Designing a minibinder against a Fis family transcriptional regulator

The target is a Fis family transcriptional regulator from Alteromonadales.

Target sequence: MRKTDKKLDNNIRKILNEVCETALSQVEGFIWLTHQVSYDNFPETLYIMCAFEFNNDLDEAKRLKKDKLISDLICKKLAHINIKIKADKQVGFDTQQNCDSQNNGNWLQRLKLKR

Starting binder sequence: MTKKEKYKEVKKIIKKNPEKALEIAKELFEESPKSLYAVKLFGESLINAPGPKSKSSDARKVLGSIEDMIEIFGAQKEKLKKLKKAIELLLQ

Here is the predicted structure of the unmutated complex.
């Protein structure tokens, strides 16, 4: 990873940490988010995955448009550092419940499949 | 009590009844050892529970889980590192 990519990745991580804190305080059942990226094809390869603990928490968040609240906040904060993403393609939602049942809790395996 | 109800109960009582919170959080961790939420509540419950250094077996289990998770859960990495340090103090 180049030094400029490492600095950019640190900035993205800092912004996503702020989003994660907001979502933890405002969205019931939200637990974490993470990103994956290849800096050889940036920003198109930037993918943010938002996880809820239970399927019914994610279903309820979608009914209340709390998933859009999270994706809009991600887009807004990334735009402040001149990163523009397409939320429909680059922000995803998942659950620990499904990861447990479908991947035996292995998020590394599941994240490769969700891209 | 459902798993979701157990999570809510731990959060409700972690300061009021830390020994009971730890008991429930341990059950949740054993049921879902790869859940970040279960690991965080168990670790926080260990820190908040008054008591003897006899919690060292549970502390080592949580540390192992945290170390596995730090690279997966990037947005929570600094919180996980802080939790790891607090639990390491229980082992000293």
């Amino acid at each position: 990873m180049r030094k400029t990519d490492k600095k950019l990745d640190n900035n993205i991580r800092k912004i996503l940490n702020e989003v994660c804190e907001t979502a933890l305080s405002q969205v019931e059942g939200f637990i974490w988010l993470t990103h994956q990226v290849s800096y050889d094809n940036f920003p198109e390869t930037l993918y943010i995955m938002c996880a809820f603990e239970f399927n019914n928490d994610l279903d309820e968040a979608k009914r209340l448009k709390k998933d859009k609240l999270i994706s809009d906040l991600i887009c807004k904060k990334l735009a402040h550092i001149n990163i523009k993403i397409k939320a429909d393609k680059q922000v995803g939602f998942d659950t620990q419940q499904n990861c447990d049942s479908q991947n035996n809790g292995n998020w590394l395996q599941r994240l490769k499949l969700k891209r | 009590m459902t798993k979701k109800e157990k999570y809510k109960e731990v959060k409700k009582i972690i300061k009021k009844n830390p020994e009971k919170a730890l008991e429930i959080a341990k059950e949740l961790f054993e049921e879902s050892p790869k859940s970040l939420y279960a690991v965080k509540l168990f670790g926080e419950s260990l820190i908040n529970a008054p008591g003897p250094k006899s919690k060292s077996s549970d502390a080592r289990k949580v540390l192992g889980s945290i170390e596995d998770m730090i690279e997966i859960f990037g947005a929570q990495k600094e919180k996980l590192k802080k939790l790891k340090k607090a639990i390491e103090l229980l082992l000293q």

All structures and changes in binding described here come from computation, not measurement.

Q: What does Y37F do in helix 3 of the binder?

A: It is predicted to impair binding. Phenylalanine packs against target I31 and E53 as tyrosine does, but lacks the hydroxyl, which may suit the acidic E53. Binder I72 also loses its backbone hydrogen bond to target T34. The starting design remains the parent sequence.

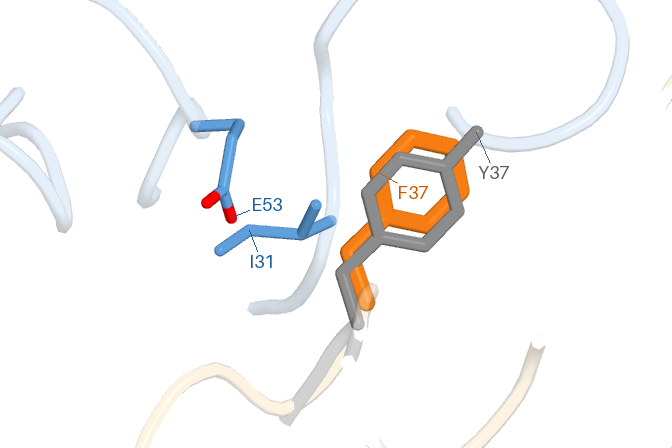
Y37F beside target I31 and E53, with the old side chain gray, the new one orange and target residues blue. These views use one predicted model apiece and draw its polar contacts as dashes; the text counts only contacts that most of the models share.

Q: How does the pair of loop substitutions K34I/F73Y fare?

A: This design is expected to be a far weaker binder and is dropped. In the parent, K34 hydrogen-bonds to the backbone of target N104 and touches G105, while F73 lies against target W32 and W107. The variant has no reliable pose, and neither substitution can be singled out.

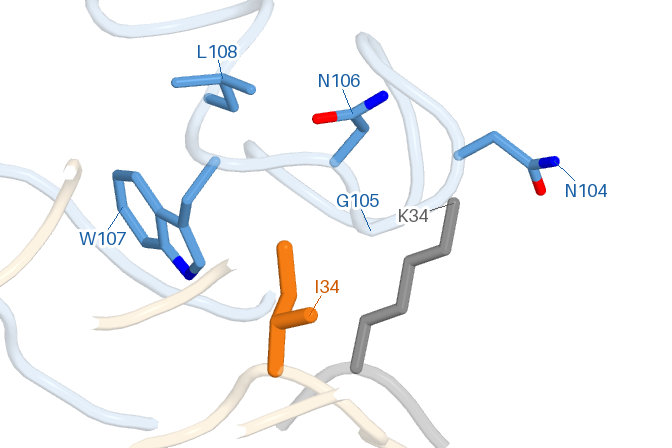
K34I near target N104, G105, W107 and L108.

Q: What about K3I in helix 1 with G74T in a loop?

A: The pair is predicted to bind far more tightly. Residue 3 keeps its contact with target F54. Where glycine only grazes the target, T74 nestles against R13, L16, L33, T34 and H35. It makes a backbone-to-backbone hydrogen bond with target L33 and hydrogen-bonds to both the backbone and side chain of H35. Threonine is the likelier source of the gain, though the substitutions come together. This becomes the parent sequence.

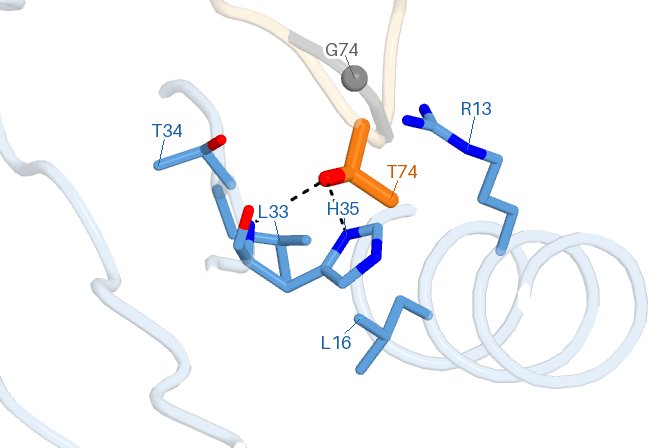
G74T among target R13, L16, L33, T34 and H35.

Q: What follows from L36V in helix 3 and A75S in a loop?

A: They are predicted to destabilize the complex severely, leaving no dependable pose. The parent's L36 covers target I31 and W32, and its A75 sits against target N17, C20 and L33. Shortening the leucine or making the alanine polar could each spoil this largely nonpolar packing.

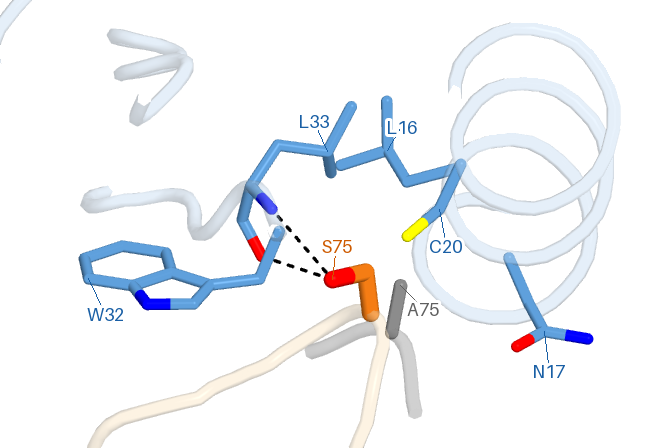
A75S near target N17, C20 and L33.

Q: How does T2N/I3R, at the binder's N-terminus, compare?

A: It is superior by the score and becomes the parent sequence. Neither residue at position 2 holds a steady contact, and arginine packs on target F54 as isoleucine does. Nearby, binder Y7 regains packing with target E53, and binder K8 forms a salt bridge with target E28. Extra positive charge may suit this acidic region.

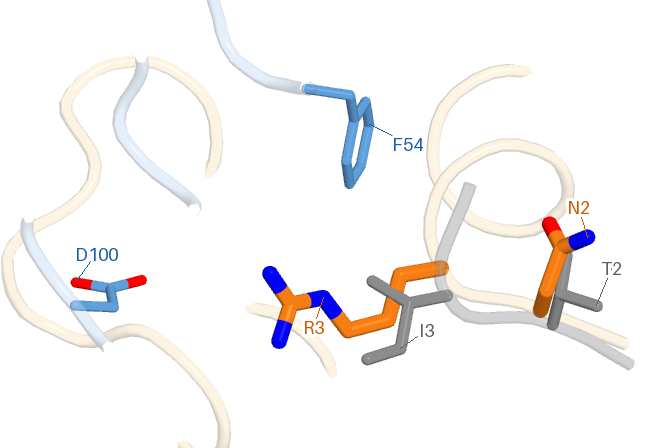
I3R and T2N, with target F54 and D100.

Q: What happens with I72F in helix 4?

A: The design is predicted to bind far more weakly, and no convincing pose emerges. Isoleucine fits against target W32 and L108 while its backbone hydrogen-bonds to T34. A rigid, larger ring probably cannot fit that space.

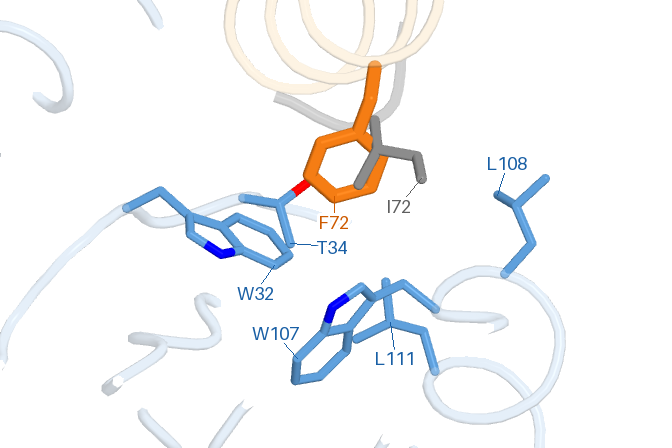
I72F laid onto the earlier pose, with target W32, T34 and L108.

Q: And S32K in a loop, combined with I72R?

A: This is expected to be a much weaker binder, again without a trustworthy pose. The pair replaces the serine that hydrogen-bonds to target D100 and puts a charge into the hydrophobic site at target W32 and L108. The latter looks costly, but its effect is not isolated.

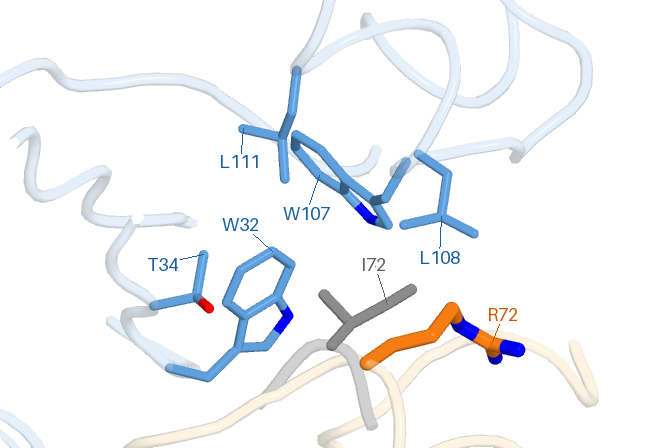
I72R near target W32, W107, L108 and L111.

Q: What does K34I do alone?

A: Predicted binding is about the same, so the parent stays. Either side chain rests against target G105. This points to F73Y, or the combination, as the trouble in K34I/F73Y, although that design had a different parent.

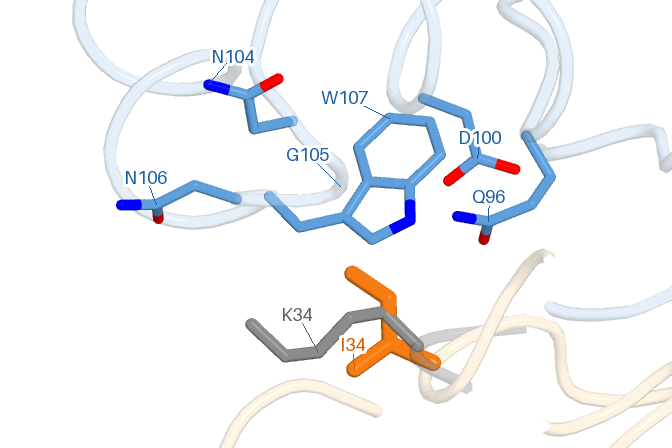
K34I near target Q96, N104 and G105.

Q: What is the effect of Y37Q in helix 3?

A: It is predicted to improve binding. Glutamine keeps the packing against target I31 and replaces ring contact with a hydrogen bond to target E53. An amide that can donate to the carboxylate seems a better partner than an aromatic ring. The parent sequence now carries Q37.

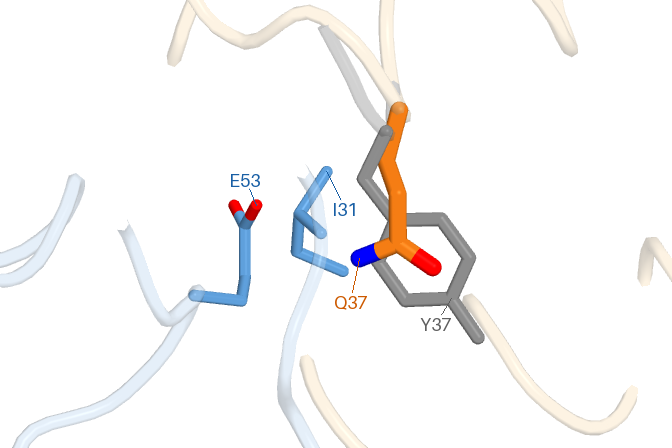
Y37Q beside target I31 and E53.

Q: How does I72A fare in helix 4?

A: It is inferior by the score. In this parent, isoleucine reaches target W32, W107, L108 and L111. Alanine keeps the backbone hydrogen bond to target T34 but packs only on L108, presumably leaving the hydrophobic site underfilled.

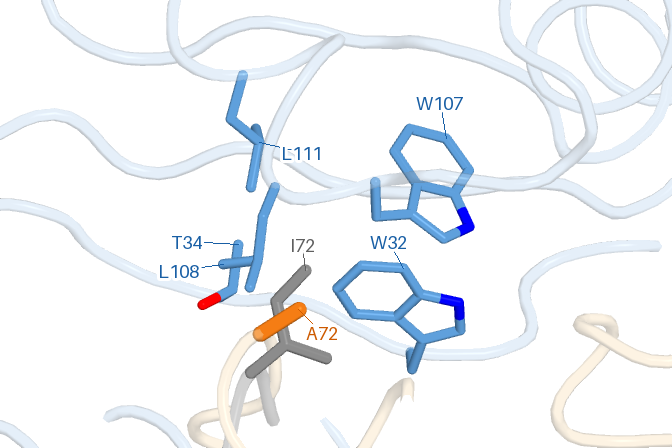
I72A among target W32, T34, W107, L108 and L111.

Q: What does T74L do to its loop?

A: It is predicted to impair binding greatly. Leucine touches only target R13, giving up threonine's hydrogen bonds to L33 and H35 and the surrounding packing. Binder Q76 also loses its hydrogen bond to the backbone of target I31. A larger, nonpolar side chain apparently keeps the loop from seating.

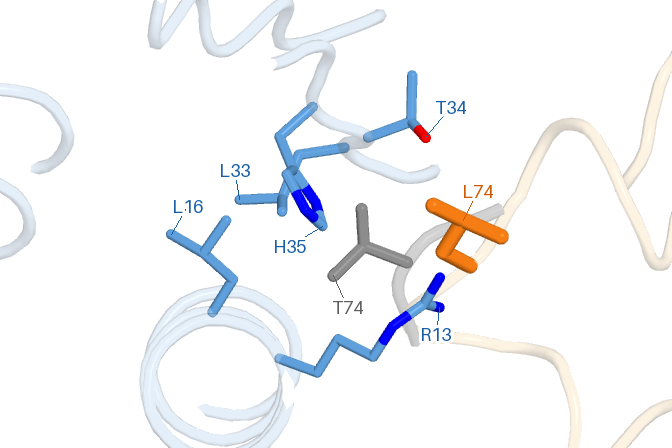
T74L near target R13, L16, L33, T34 and H35.

Q: How about K4R in helix 1 together with F73Y?

A: The pair is predicted to bind more weakly. R4 keeps the contacts with target F54 and D57 and adds a hydrogen bond to N56, but loses lysine's salt bridge to target E28, as does binder K8. Y73 adds a hydrogen bond to target W32. The new bonds seem not to repay the losses, though the cost cannot be assigned to either substitution.

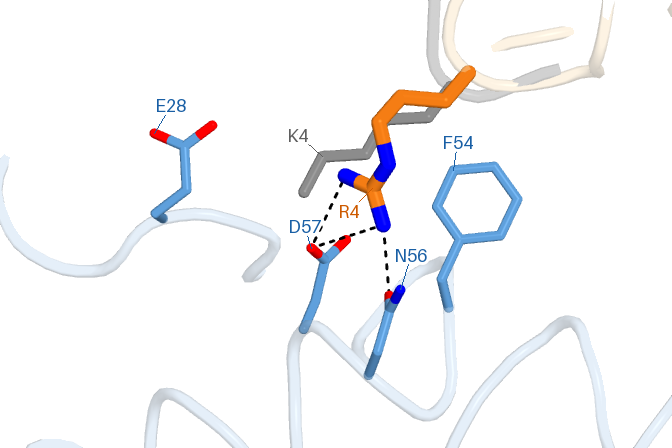
K4R with target E28, F54, N56 and D57.

Q: What results from the loop substitution T74V?

A: A weaker binder is expected. Valine has nearly threonine's shape, with a methyl in place of the hydroxyl, yet it contacts only target R13 and loses the hydrogen bonds to L33 and H35. This suggests that the hydroxyl anchors the loop.

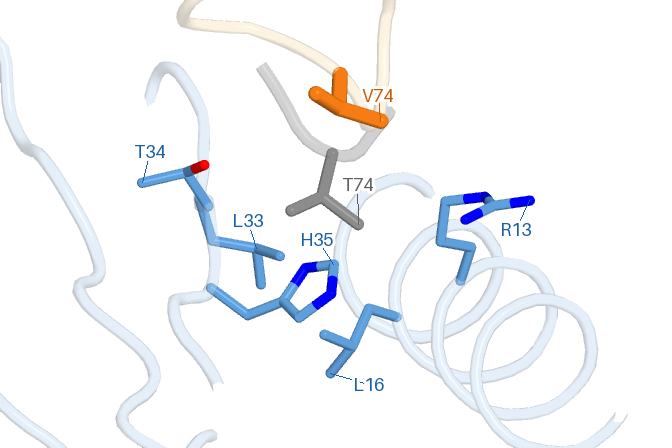
T74V near target R13, L16, L33, T34 and H35.

Q: What does Q37F do in helix 3?

A: It is predicted to destabilize the complex. The ring packs against target I31 and E53 but cannot reproduce glutamine's hydrogen bond to E53. Phenylalanine has now lost to both tyrosine and glutamine, consistent with a preference for a polar tip here.

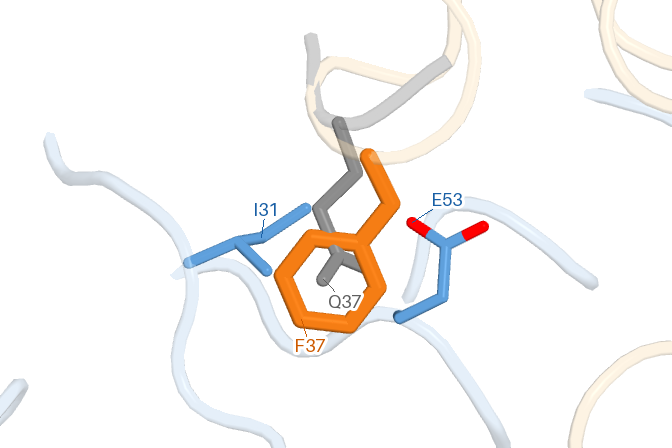
Q37F beside target I31 and E53.

Q: How does helix 1 respond to K4R/Y7R?

A: The design is far inferior by the score, and the binder shifts position. R4 only brushes target E28, abandoning F54 and D57. R7 forms a salt bridge with E28 but gives up tyrosine's hydrogen bond to target E53 and its packing on E53 and F54. Added positive charge does not appear to substitute for these specific contacts.

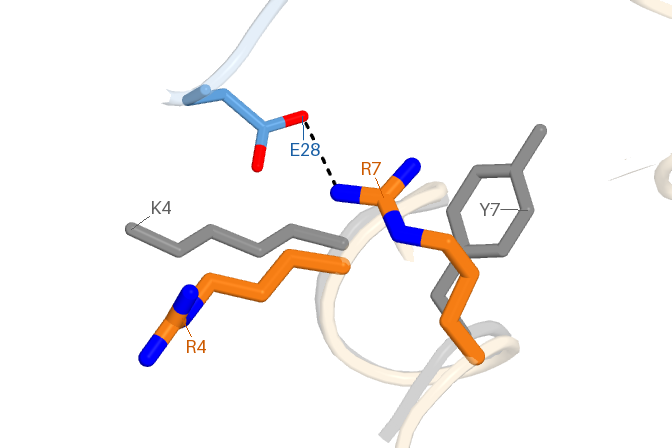
K4R and Y7R near target E28, with the old binder laid onto the new pose.

Q: What is the effect of K77G in helix 5?

A: Predicted binding is essentially unchanged, and the parent keeps K77. Glycine removes a positive charge near target R13 and makes no steady contact. Either the repulsion is minor, or glycine's poor fit to a helix offsets the relief.

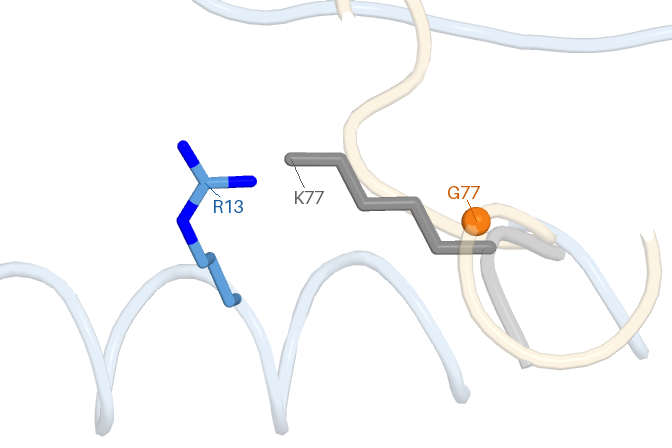
K77G near target R13.

Q: What do the loop substitutions S35N/A75D bring?

A: They are predicted to impair binding sharply. N35 keeps serine's contacts with target E53 and Q96. D75 leaves alanine's place against target N17 and C20 for L16, L33, T34 and H35, the site that binder T74 fills in the parent. This suggests that the loop has slipped. Hydrogen bonds from binder Y7 to target E53 and from binder S32 to target D100 also disappear.

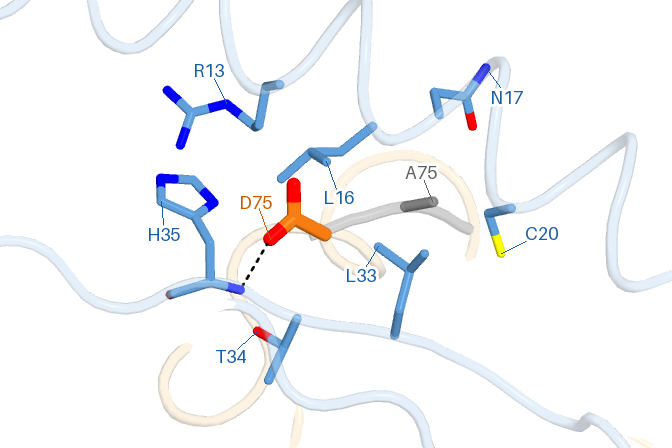
A75D among target L16, N17, C20, L33, T34 and H35.

Q: How does R3L compare in helix 1?

A: It is predicted to bind more weakly. Both side chains pack on target F54, and a distant hydrogen bond from the backbone of binder K34 to target Q96 is lost. The local contacts do not explain the result, though arginine's charge may help near the target's acidic residues.

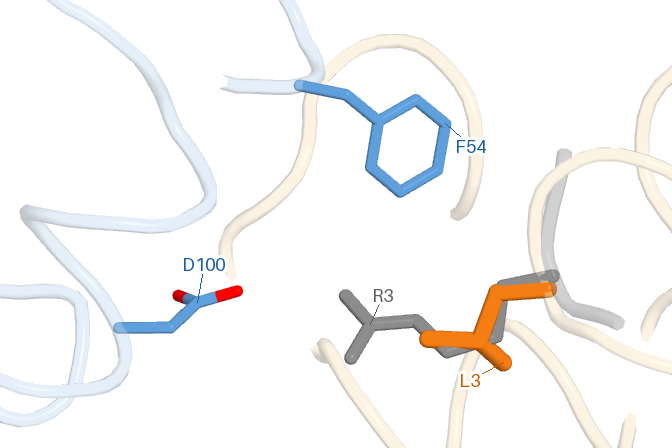
R3L with target F54 and D100.

Q: What happens with F73H in its loop?

A: It is expected to give a weaker binder. Histidine still touches target W32, but its smaller, more polar ring probably packs less well. Binder L36 also loses contact with target I31, and binder K4 loses its salt bridge to target E28.

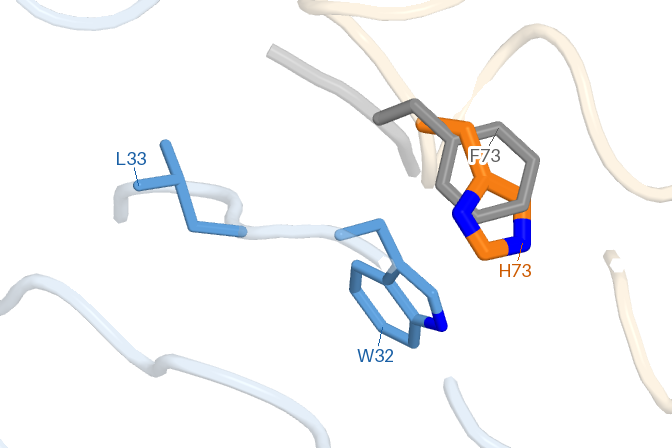
F73H beside target W32 and L33.

The best design overall carries T2N/K3R/Y37Q/G74T. It has a confidently modelled interface and is predicted to bind far more tightly than the starting design.

Final binder sequence: MNRKEKYKEVKKIIKKNPEKALEIAKELFEESPKSLQAVKLFGESLINAPGPKSKSSDARKVLGSIEDMIEIFTAQKEKLKKLKKAIELLLQ

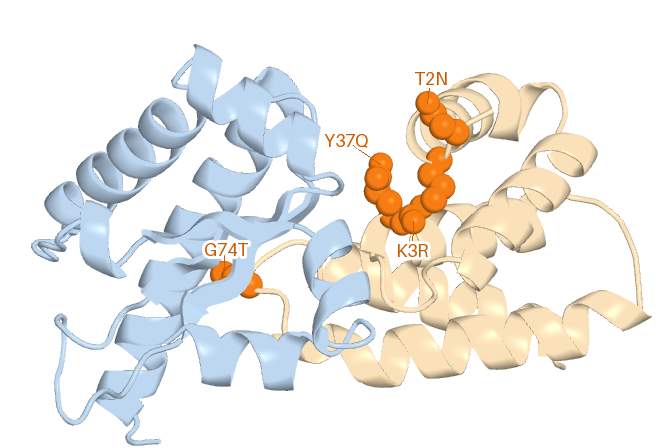
The final complex, with the target pale blue, the binder pale orange and side chains that differ from the start as orange spheres.

The predictions favor threonine at binder position 74, hydrogen-bonded to the target strand at L33 and H35. Beside it, they favor isoleucine at 72 to fill the hydrophobic site formed by target W32, W107, L108 and L111, and phenylalanine at 73 against target W32. At 37 they prefer glutamine, which packs on target I31 while bonding to E53.

In helix 1, the favored arrangement has binder R3, K4 and Y7 around target F54, with binder K4 and K8 supplying salt bridges to the target's acidic residues. Binder L36 and A75 also seem worth keeping, although they are tested only in paired substitutions. Positions 34 and 77 each tolerate the alternative tried. The predictions argue against nonpolar replacements at 74, a ring or a very small side chain at 72, polar rings at 73, phenylalanine at 37 and leucine at 3.